# An antibody Fv against a putative Bacillus transcriptional regulator

Let us begin with a lysine. It sat in a helix of our target, a putative transcriptional regulator from Bacillus, and the starting antibody surrounded it with a salt bridge, hydrogen bonds and nonpolar side chains. Every structure and outcome here was predicted by a model, and none was measured.

The target, possibly just one domain of the protein: MKKSEQILEAIDELTKEKGFPPSVREIGERVGLKSSSTTKGHLDRLRKKGLVDWEEGKPRTLHILYKEKATI

The starting Fv: VH: EVQLVESGGGLVQPGGSLRLSCAASGFTISDYFMTWVRQAPGKGLEWVSVINTDGRTRYADSVKGRFTISRHNSKNTLFLQMNSLRAEDTAVYYCARLGWGFNMDVWGQGTTVTVSS VL: DIQMTQSPSSLSASVGDRVTITCRASQSISYYLNWYQQKPGKAPKLLIFAADIEHTGAPSRFSGSGSGTDFTLTISSLQPEDFATYYCQQAFNNGRTTFGQGTKLEIK

Predicted structure:
């Protein structure tokens, strides 16, 4: 799952560049994924692992659970 | 380029002290949890200590009360003060950076500590 | 602390073989399991984190799987440079991480 680490890097970098969380589309473009559904699939898996989170139905709320203890 | 370089290892008598240094380049150590891991000759990896981004520390039971992890942010350098050294502390000591999922994504090359009469 | 038990402790294999190494945790650690490769005289290198996420720079023949207590590292086709010792690491226990005892992979 090399795309998953690239997606984490993209979230971190794009958030720093923009000053706010990126969209699913922006992440997909950064990592070279052709569809937003494929990108969303990676994000769903990362969320299940507790590496990212977001608020359902609210755009630009995606964030890495960076430096937090490993808890589900 | 992200790098960690350890120094300060050597030969010391039981009951002695050493201070290990870990110089970081390419990133700011205060942004990351930083850790020490050791490996006795012919043995596996053993976690020693961690310092988090706010300065809180944790230690393996085998070293608690004898070792102190610290950092000097302006020097971008991590330290391990080792007191009351014992023969079983003989090991290669690595510093490492903790990344996502608390993986150790950057390691130094290690510094050797030998505790012997 | 959470104990991590690797199996086997050592094995011999030939170039081109498919190799499987397992790691068992004494309690559930969800997906918080990392894999490292170490060659003699060198620092460990991260291969896999969060059970199955491949670290950038790790060869694609390495894959991870599992969750909870049972985890597997697989090398799909062994290469000469893969002869090393492999460690798992639990990252669940609030900074009190532990490693498995290691699996030494030797050339047959």
């Amino acid at each position: 799952m090399k795309k998953s680490e690239q997606i984490l890097e993209a979230i971190d970098e794009l958030t720093k560049e923009k000053g706010f969380p990126p969209s699913v589309r922006e992440i997909g473009e950064r990592v070279g994924l052709k569809s937003s559904s494929t990108t969303k699939g990676h994000l769903d898996r990362l969320r299940k692992k507790g590496l990212v989170d977001w608020e359902e139905g609210k755009p630009r709320t995606l964030h890495i659970l960076y430096k937090e203890k490993a808890t589900i | 380029e992200v790098q960690l370089v350890e120094s300060g290892g050597g030969l010391v008598q039981p009951g002695g002290s050493l201070r290990l240094s870990c110089a970081a380049s390419g990133f700011t150590i205060s942004d990351y949890f930083m850790t020490w891991v050791r490996q006795a000759p012919g043995k596996g990896l053993e976690w020693v200590s961690v310092i988090n981004t706010d300065g809180r520390t944790r230690y393996a039971d085998s070293v608690k009360g004898r070792f102190t992890i610290s950092r000097h942010n302006s020097k971008n350098t991590l330290f391990l003060q080792m007191n009351s050294l014992r023969a079983e502390d003989t090991a290669v000591y690595y510093c490492a950076r903790l990344g996502w999922g608390f993986n150790m994504d950057v390691w130094g090359q290690g510094t050797t500590v030998t505790v012997s009469s | 602390d959470i104990q991590m038990t690797q199996s086997p402790s050592s094995l011999s294999a030939s170039v081109g073989d498919r190799v499987t190494i397992t790691c068992r945790a004494s309690q559930s650690i969800s997906y918080y399991l990392n894999w490292y490769q170490q060659k003699p005289g060198k620092a460990p290198k991260l291969l896999i984190f969060a059970a199955d996420i491949e670290h950038t720079g790790a060869p694609s023949r390495f894959s991870g799987s599992g969750s909870g207590t049972d985890f597997t590292l697989t090398i799909s086709s062994l290469q000469p440079e893969d002869f090393a010792t492999y460690y798992c690491q639990q990252a669940f226990n609030n900074g009190r991480t532990t490693f498995g005892q290691g699996t030494k992979l030797e050339i047959k």

That lysine was K49. Numbering runs sequentially along each chain, and residues without a VH or VL label are the target's. The VL loop CDR-L2 reached from K49 to the helix bearing E5 and L8, while CDR-H3 lay against L8, E9 and the loop around Y66. Each mutant was built on the best design so far, which we will call the template.

## 1. VH L98->K

VH L98, in CDR-H3, had no lasting contact with the target. Once lysine was introduced, the Fv was predicted to bind neither more tightly nor more weakly. The lysine found no partner either, which probably explains the tie. Contacts from VH W100 to E5 and VL D52 to R45 appeared, but the template stayed.

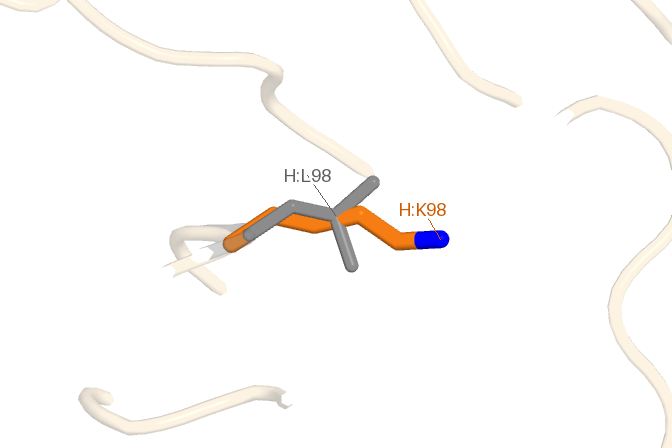
VH L98->K, with the old side chain gray and the new one orange; target residues, blue in these views, are too distant to appear here. These views use one predicted model apiece and draw its polar contacts as dashes; the text goes by what most predictions agree on, which may be fewer bonds.

## 2. VL Y31->M

VL Y31, in CDR-L1, rested against K49. The model flagged methionine here as probably looser than the template. It still touched K49, so the contacts alone did not explain the loss; perhaps a flat ring supports a lysine better than a flexible chain does.

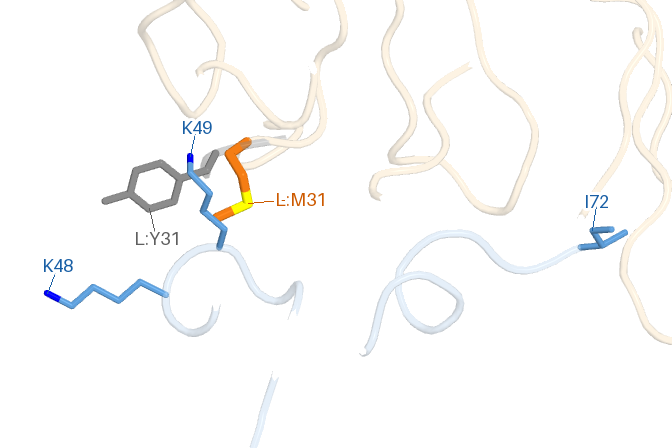
VL Y31->M beside K48, K49 and I72.

## 3. VH W100->F/VL I53->L

VH W100 covered L8, E9, I64 and Y66, while VL I53, in CDR-L2, touched S4, E5 and K49. For this pair, the model expected binding to rise, and it became the template.

The pose shifted. The phenylalanine met E5, L8, E9 and I64, and the leucine kept S4 and K49. Reshaping these nonpolar side chains may have let the Fv settle better, though neither replacement could be credited alone.

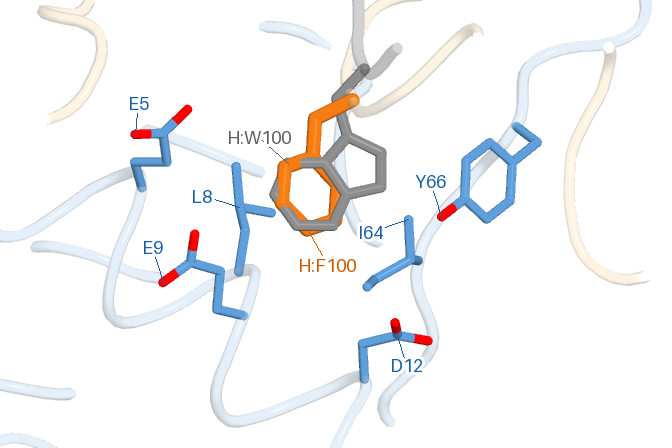
VH W100->F among E5, L8, E9, D12, I64 and Y66.

## 4. VL F49->K/VL N93->I

VL F49, a framework residue, lay against E5 and L8; VL N93, in CDR-L3, had no regular partner. The combination was predicted to be highly unfavorable for binding, and no reliable pose emerged. Putting a charge against L8 was the likelier culprit, but this mutant could not separate the replacements.

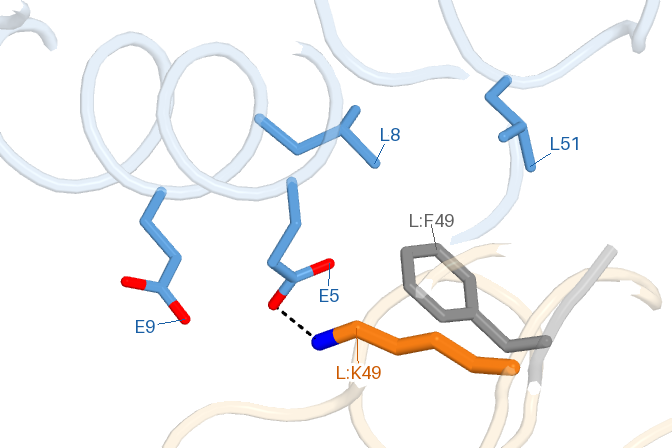
VL F49->K near E5, L8, E9 and L51.

## 5. VL F49->V

Here the same ring on E5 and L8 was replaced alone. Predicted binding strength for the valine mutant seemed far lower than for the template. Valine only grazed E5 and lost L8, and the pose moved, bringing VH F33 against A70. Nonpolar character was apparently not enough: the position seemed to need the ring's size too.

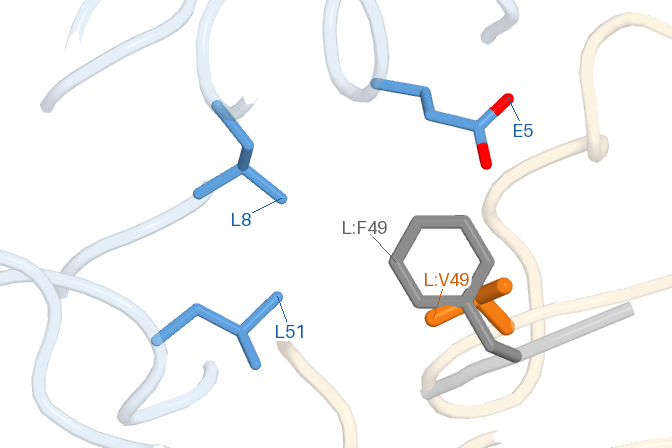
VL F49->V with E5, L8 and L51.

## 6. VL F92->Y/VL N94->P

In CDR-L3, VL F92 made no steady contact and VL N94 just brushed K69. In this mutant, the modelled hold on the target was essentially unchanged, so the template stayed. The tyrosine lay against K67 and formed a backbone hydrogen bond with it, while the proline met E68. Contacts with such a charged, probably mobile loop may be worth little.

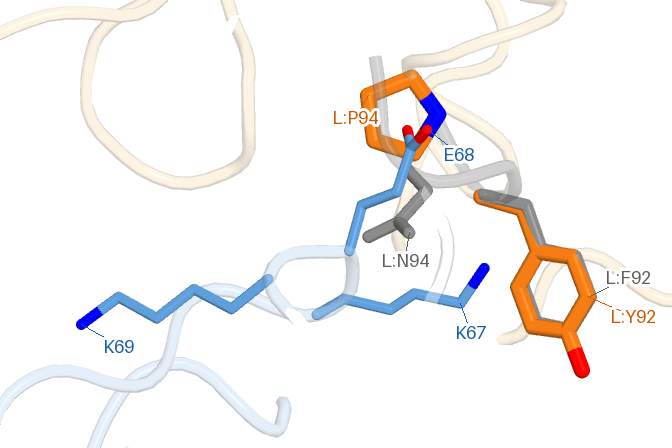
VL F92->Y/VL N94->P beside K67, E68 and K69.

## 7. VH G101->P/VL F92->L

VH G101, in CDR-H3, skimmed L51, and VL F92 was still without a partner. Once both replacements were introduced, the Fv became a far weaker binder in the model.

The proline pressed on L51 and Y66, and the leucine grazed K67. VH F100 gained Y66 but lost E5 and E9. Proline may have bent the loop away from the helix, though the leucine could share the blame.

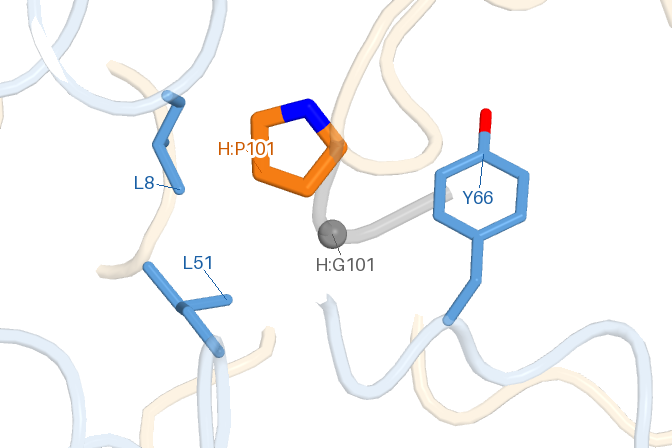
VH G101->P near L8, L51 and Y66.

## 8. VL D52->E/VL N93->I

VL D52, in CDR-L2, formed salt bridges with R45 and K49, while VL N93 remained free. The model flagged this pair as probably looser than the template.

Glutamate kept K49 but lost R45, and the isoleucine found no partner. The backbone hydrogen bond from VL A50 to K49 also vanished, as did the contact of VH F100 with E5. The longer acid plausibly fitted this network less well, although it was not tested alone.

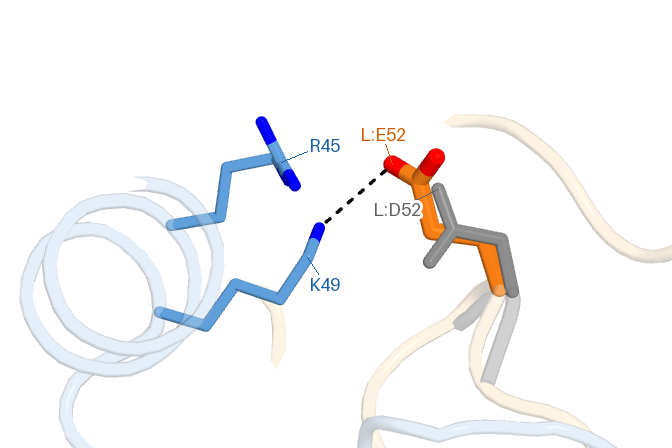
VL D52->E with R45 and K49.

## 9. VL Y32->N

VL Y32, in CDR-L1, hydrogen-bonded to the backbone of G50 in the template. For asparagine, the model expected binding to rise, and the replacement was carried forward.

Yet the asparagine gave up that bond and only brushed K49. Elsewhere, VH R58 gained I72 and VH F100 lost E5. These contacts offered no clear explanation; a small polar residue may simply have been easier to accommodate.

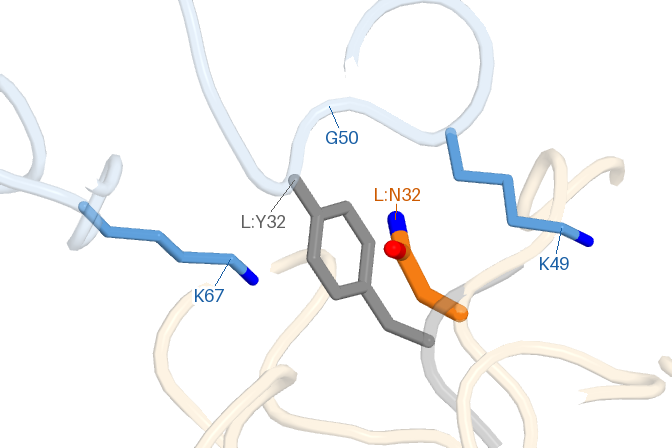
VL Y32->N near K49, G50 and K67.

## 10. VL L53->K

VL L53 nestled against S4 and K49. Lysine here was computed to be strongly unfavorable for binding, and the model could not place the Fv with confidence. The likely reason was that it swapped a nonpolar contact for a positive charge near R45 and K49.

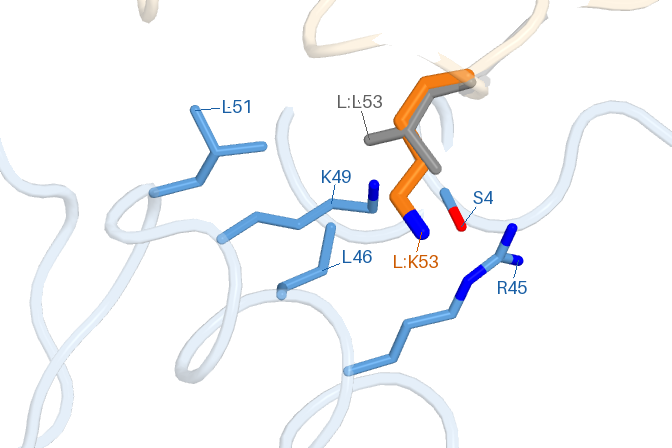
VL L53->K, overlaid on the earlier design's pose, with S4, R45, L46, K49 and L51.

## 11. VL N94->H

VL N94 had no persistent contact in this template. Predicted binding strength for the histidine mutant seemed about level, so asparagine stayed. Histidine made only a glancing contact with E68, while VH F100 regained E5. As with the earlier proline, the position seemed too peripheral to matter much.

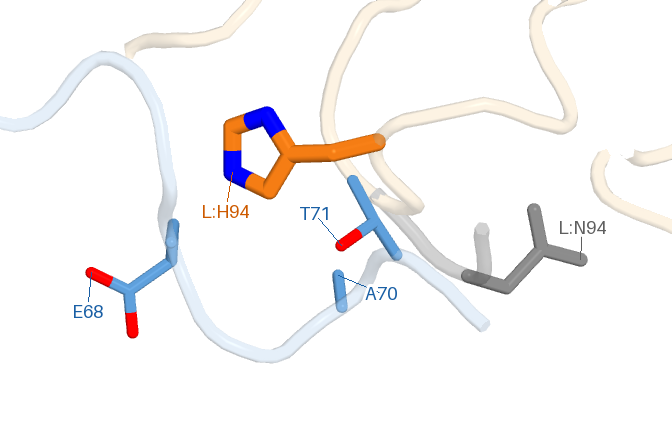
VL N94->H near E68, A70 and T71, with the old binder overlaid on the new pose.

## 12. VH D31->N/VL N32->P

VH D31, in CDR-H1, lightly touched K16, as VL N32 did K49. In this mutant, the predicted hold on the target was weaker.

Neither new residue kept a contact, although VH F100 picked up E5 and VH F102 reached A70. Removing a negative charge near K16, constraining CDR-L1, or both could have been responsible.

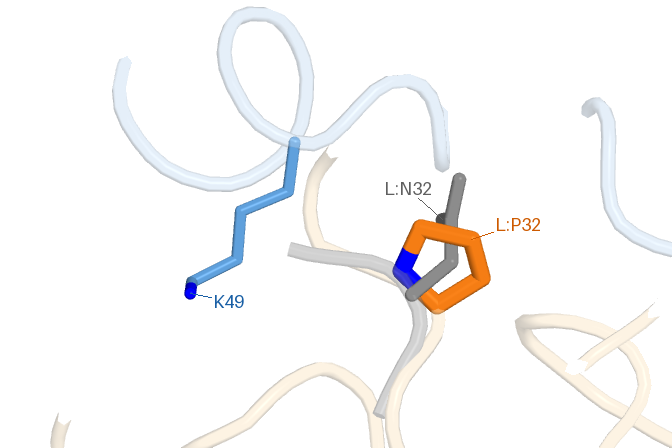
VL N32->P beside K49.

## 13. VL N32->W/VL A50->F

VL N32 sat at the fringe of K49, and VL A50 made a backbone hydrogen bond to it. Once both rings were introduced, the Fv became a weaker binder in the prediction.

Tryptophan reached Y66 and K69. Phenylalanine kept the bond and lay across K49, G50 and L51, and VH D31 gained a salt bridge to K16. But VL Y31 lost K48 and VL L53 lost K49, suggesting that the added bulk displaced useful neighbors.

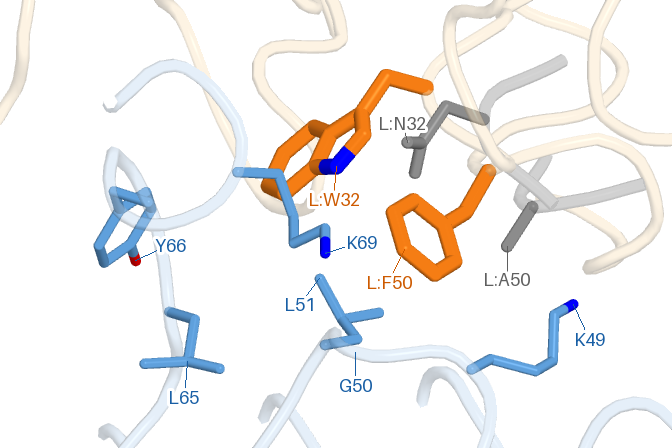
VL N32->W/VL A50->F with K49, G50, L51, Y66 and K69.

## 14. VH F33->R/VH G99->R

Neither VH F33, in CDR-H1, nor VH G99, in CDR-H3, had a steady partner. The model flagged the arginine pair as probably tighter than the template, and it was carried forward.

VH R33 lay against Y66, and VH R99 formed salt bridges with E9 and D12. VH R56 and VH R58 now paired with E68, and VL N94 bonded to the K67 backbone, while VH F102 left Y66 and K67, and VH R58 left I72. Better charge matching probably outweighed the lost packing, though the arginines' separate shares remained unknown.

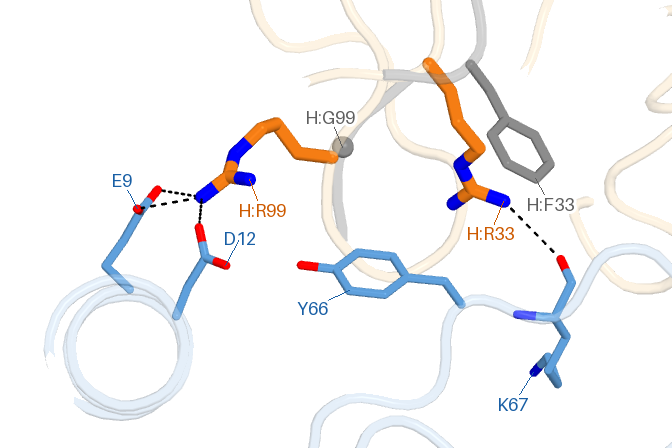
VH F33->R/VH G99->R with E9, D12, Y66 and K67.

## 15. VH F100->K

VH F100 now covered L8, E9, D12 and I64. For lysine, the model expected binding to fall sharply.

The lysine paired with D12 and touched I64 and Y66, but abandoned L8 and E9. VH R99 lost its bridge to D12, and VH R58 its bridge to E68. The new charge apparently competed with its neighbor while leaving a nonpolar patch uncovered.

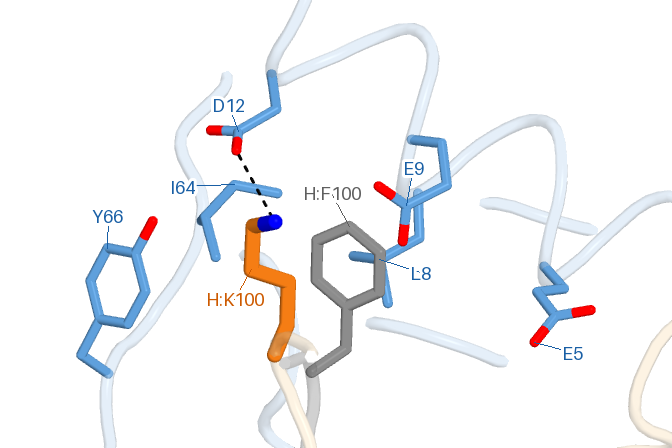
VH F100->K among E5, L8, E9, D12, I64 and Y66.

## 16. VH R33->F/VL N32->Y

VH R33 rested on Y66, and VL N32 lightly touched K49. Restoring the starting residues at both was predicted to be very unfavorable for binding.

The phenylalanine met E68 instead of Y66, while the tyrosine regained the G50 backbone and touched K67. VH F100 lost D12, VL Y31 lost K48, and VL E54 lost K2. This fitted the earlier preference for asparagine over tyrosine, but losing the arginine may also have mattered.

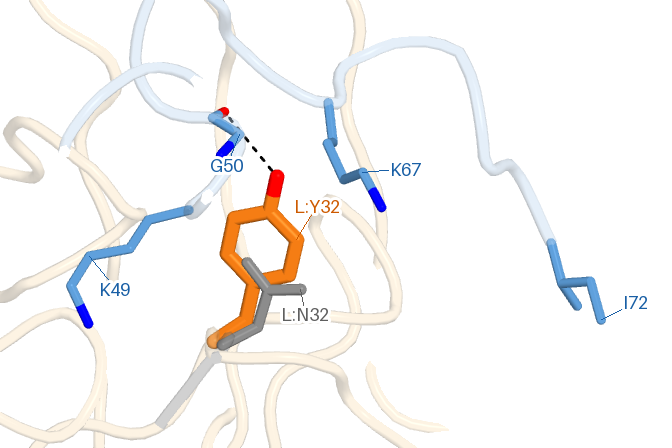
VL N32->Y near K49, G50, K67 and I72.

## What the predictions favored

The best design was mutant 14, carrying VH F33->R/VH G99->R/VH W100->F/VL Y32->N/VL I53->L. It was predicted to bind far better than the starting Fv, with a confidently modelled interface.

Its sequence: VH: EVQLVESGGGLVQPGGSLRLSCAASGFTISDYRMTWVRQAPGKGLEWVSVINTDGRTRYADSVKGRFTISRHNSKNTLFLQMNSLRAEDTAVYYCARLRFGFNMDVWGQGTTVTVSS VL: DIQMTQSPSSLSASVGDRVTITCRASQSISYNLNWYQQKPGKAPKLLIFAADLEHTGAPSRFSGSGSGTDFTLTISSLQPEDFATYYCQQAFNNGRTTFGQGTKLEIK

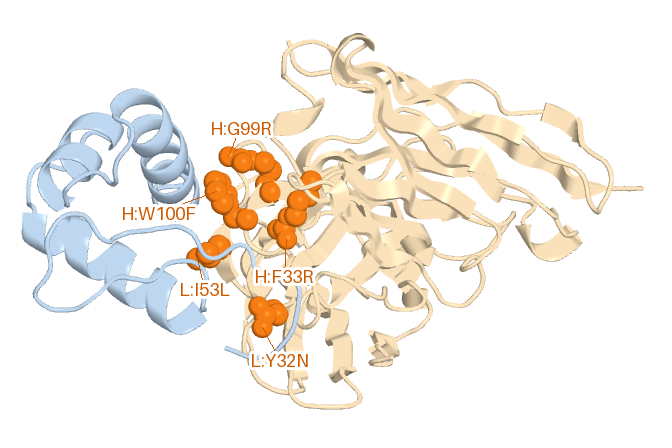
The final complex, target pale blue and binder pale orange, with side chains that differ from the start as orange spheres.

So what did this target want? The predictions favored a nonpolar core: aromatic rings at VL 49 and VH 100 over L8, and leucine at VL 53 against S4 and K49. Around K49 they favored tyrosine at VL 31, aspartate at VL 52, which also reached R45, and small residues at VL 32 and VL 50. VL H55 and VL T56 hydrogen-bonded to E5, though neither was varied.

On the VH side they favored arginines, at VH 99 facing E9 and D12 and, introduced with it, at VH 33 against Y66, with VH R56 and VH R58 meeting E68.

They argued against lysine in the core and against shrinking VL F49. More tentatively, since these came paired with other replacements, they disfavored proline at VH 101 or VL 32, a longer acid at VL 52, and extra bulk around K49.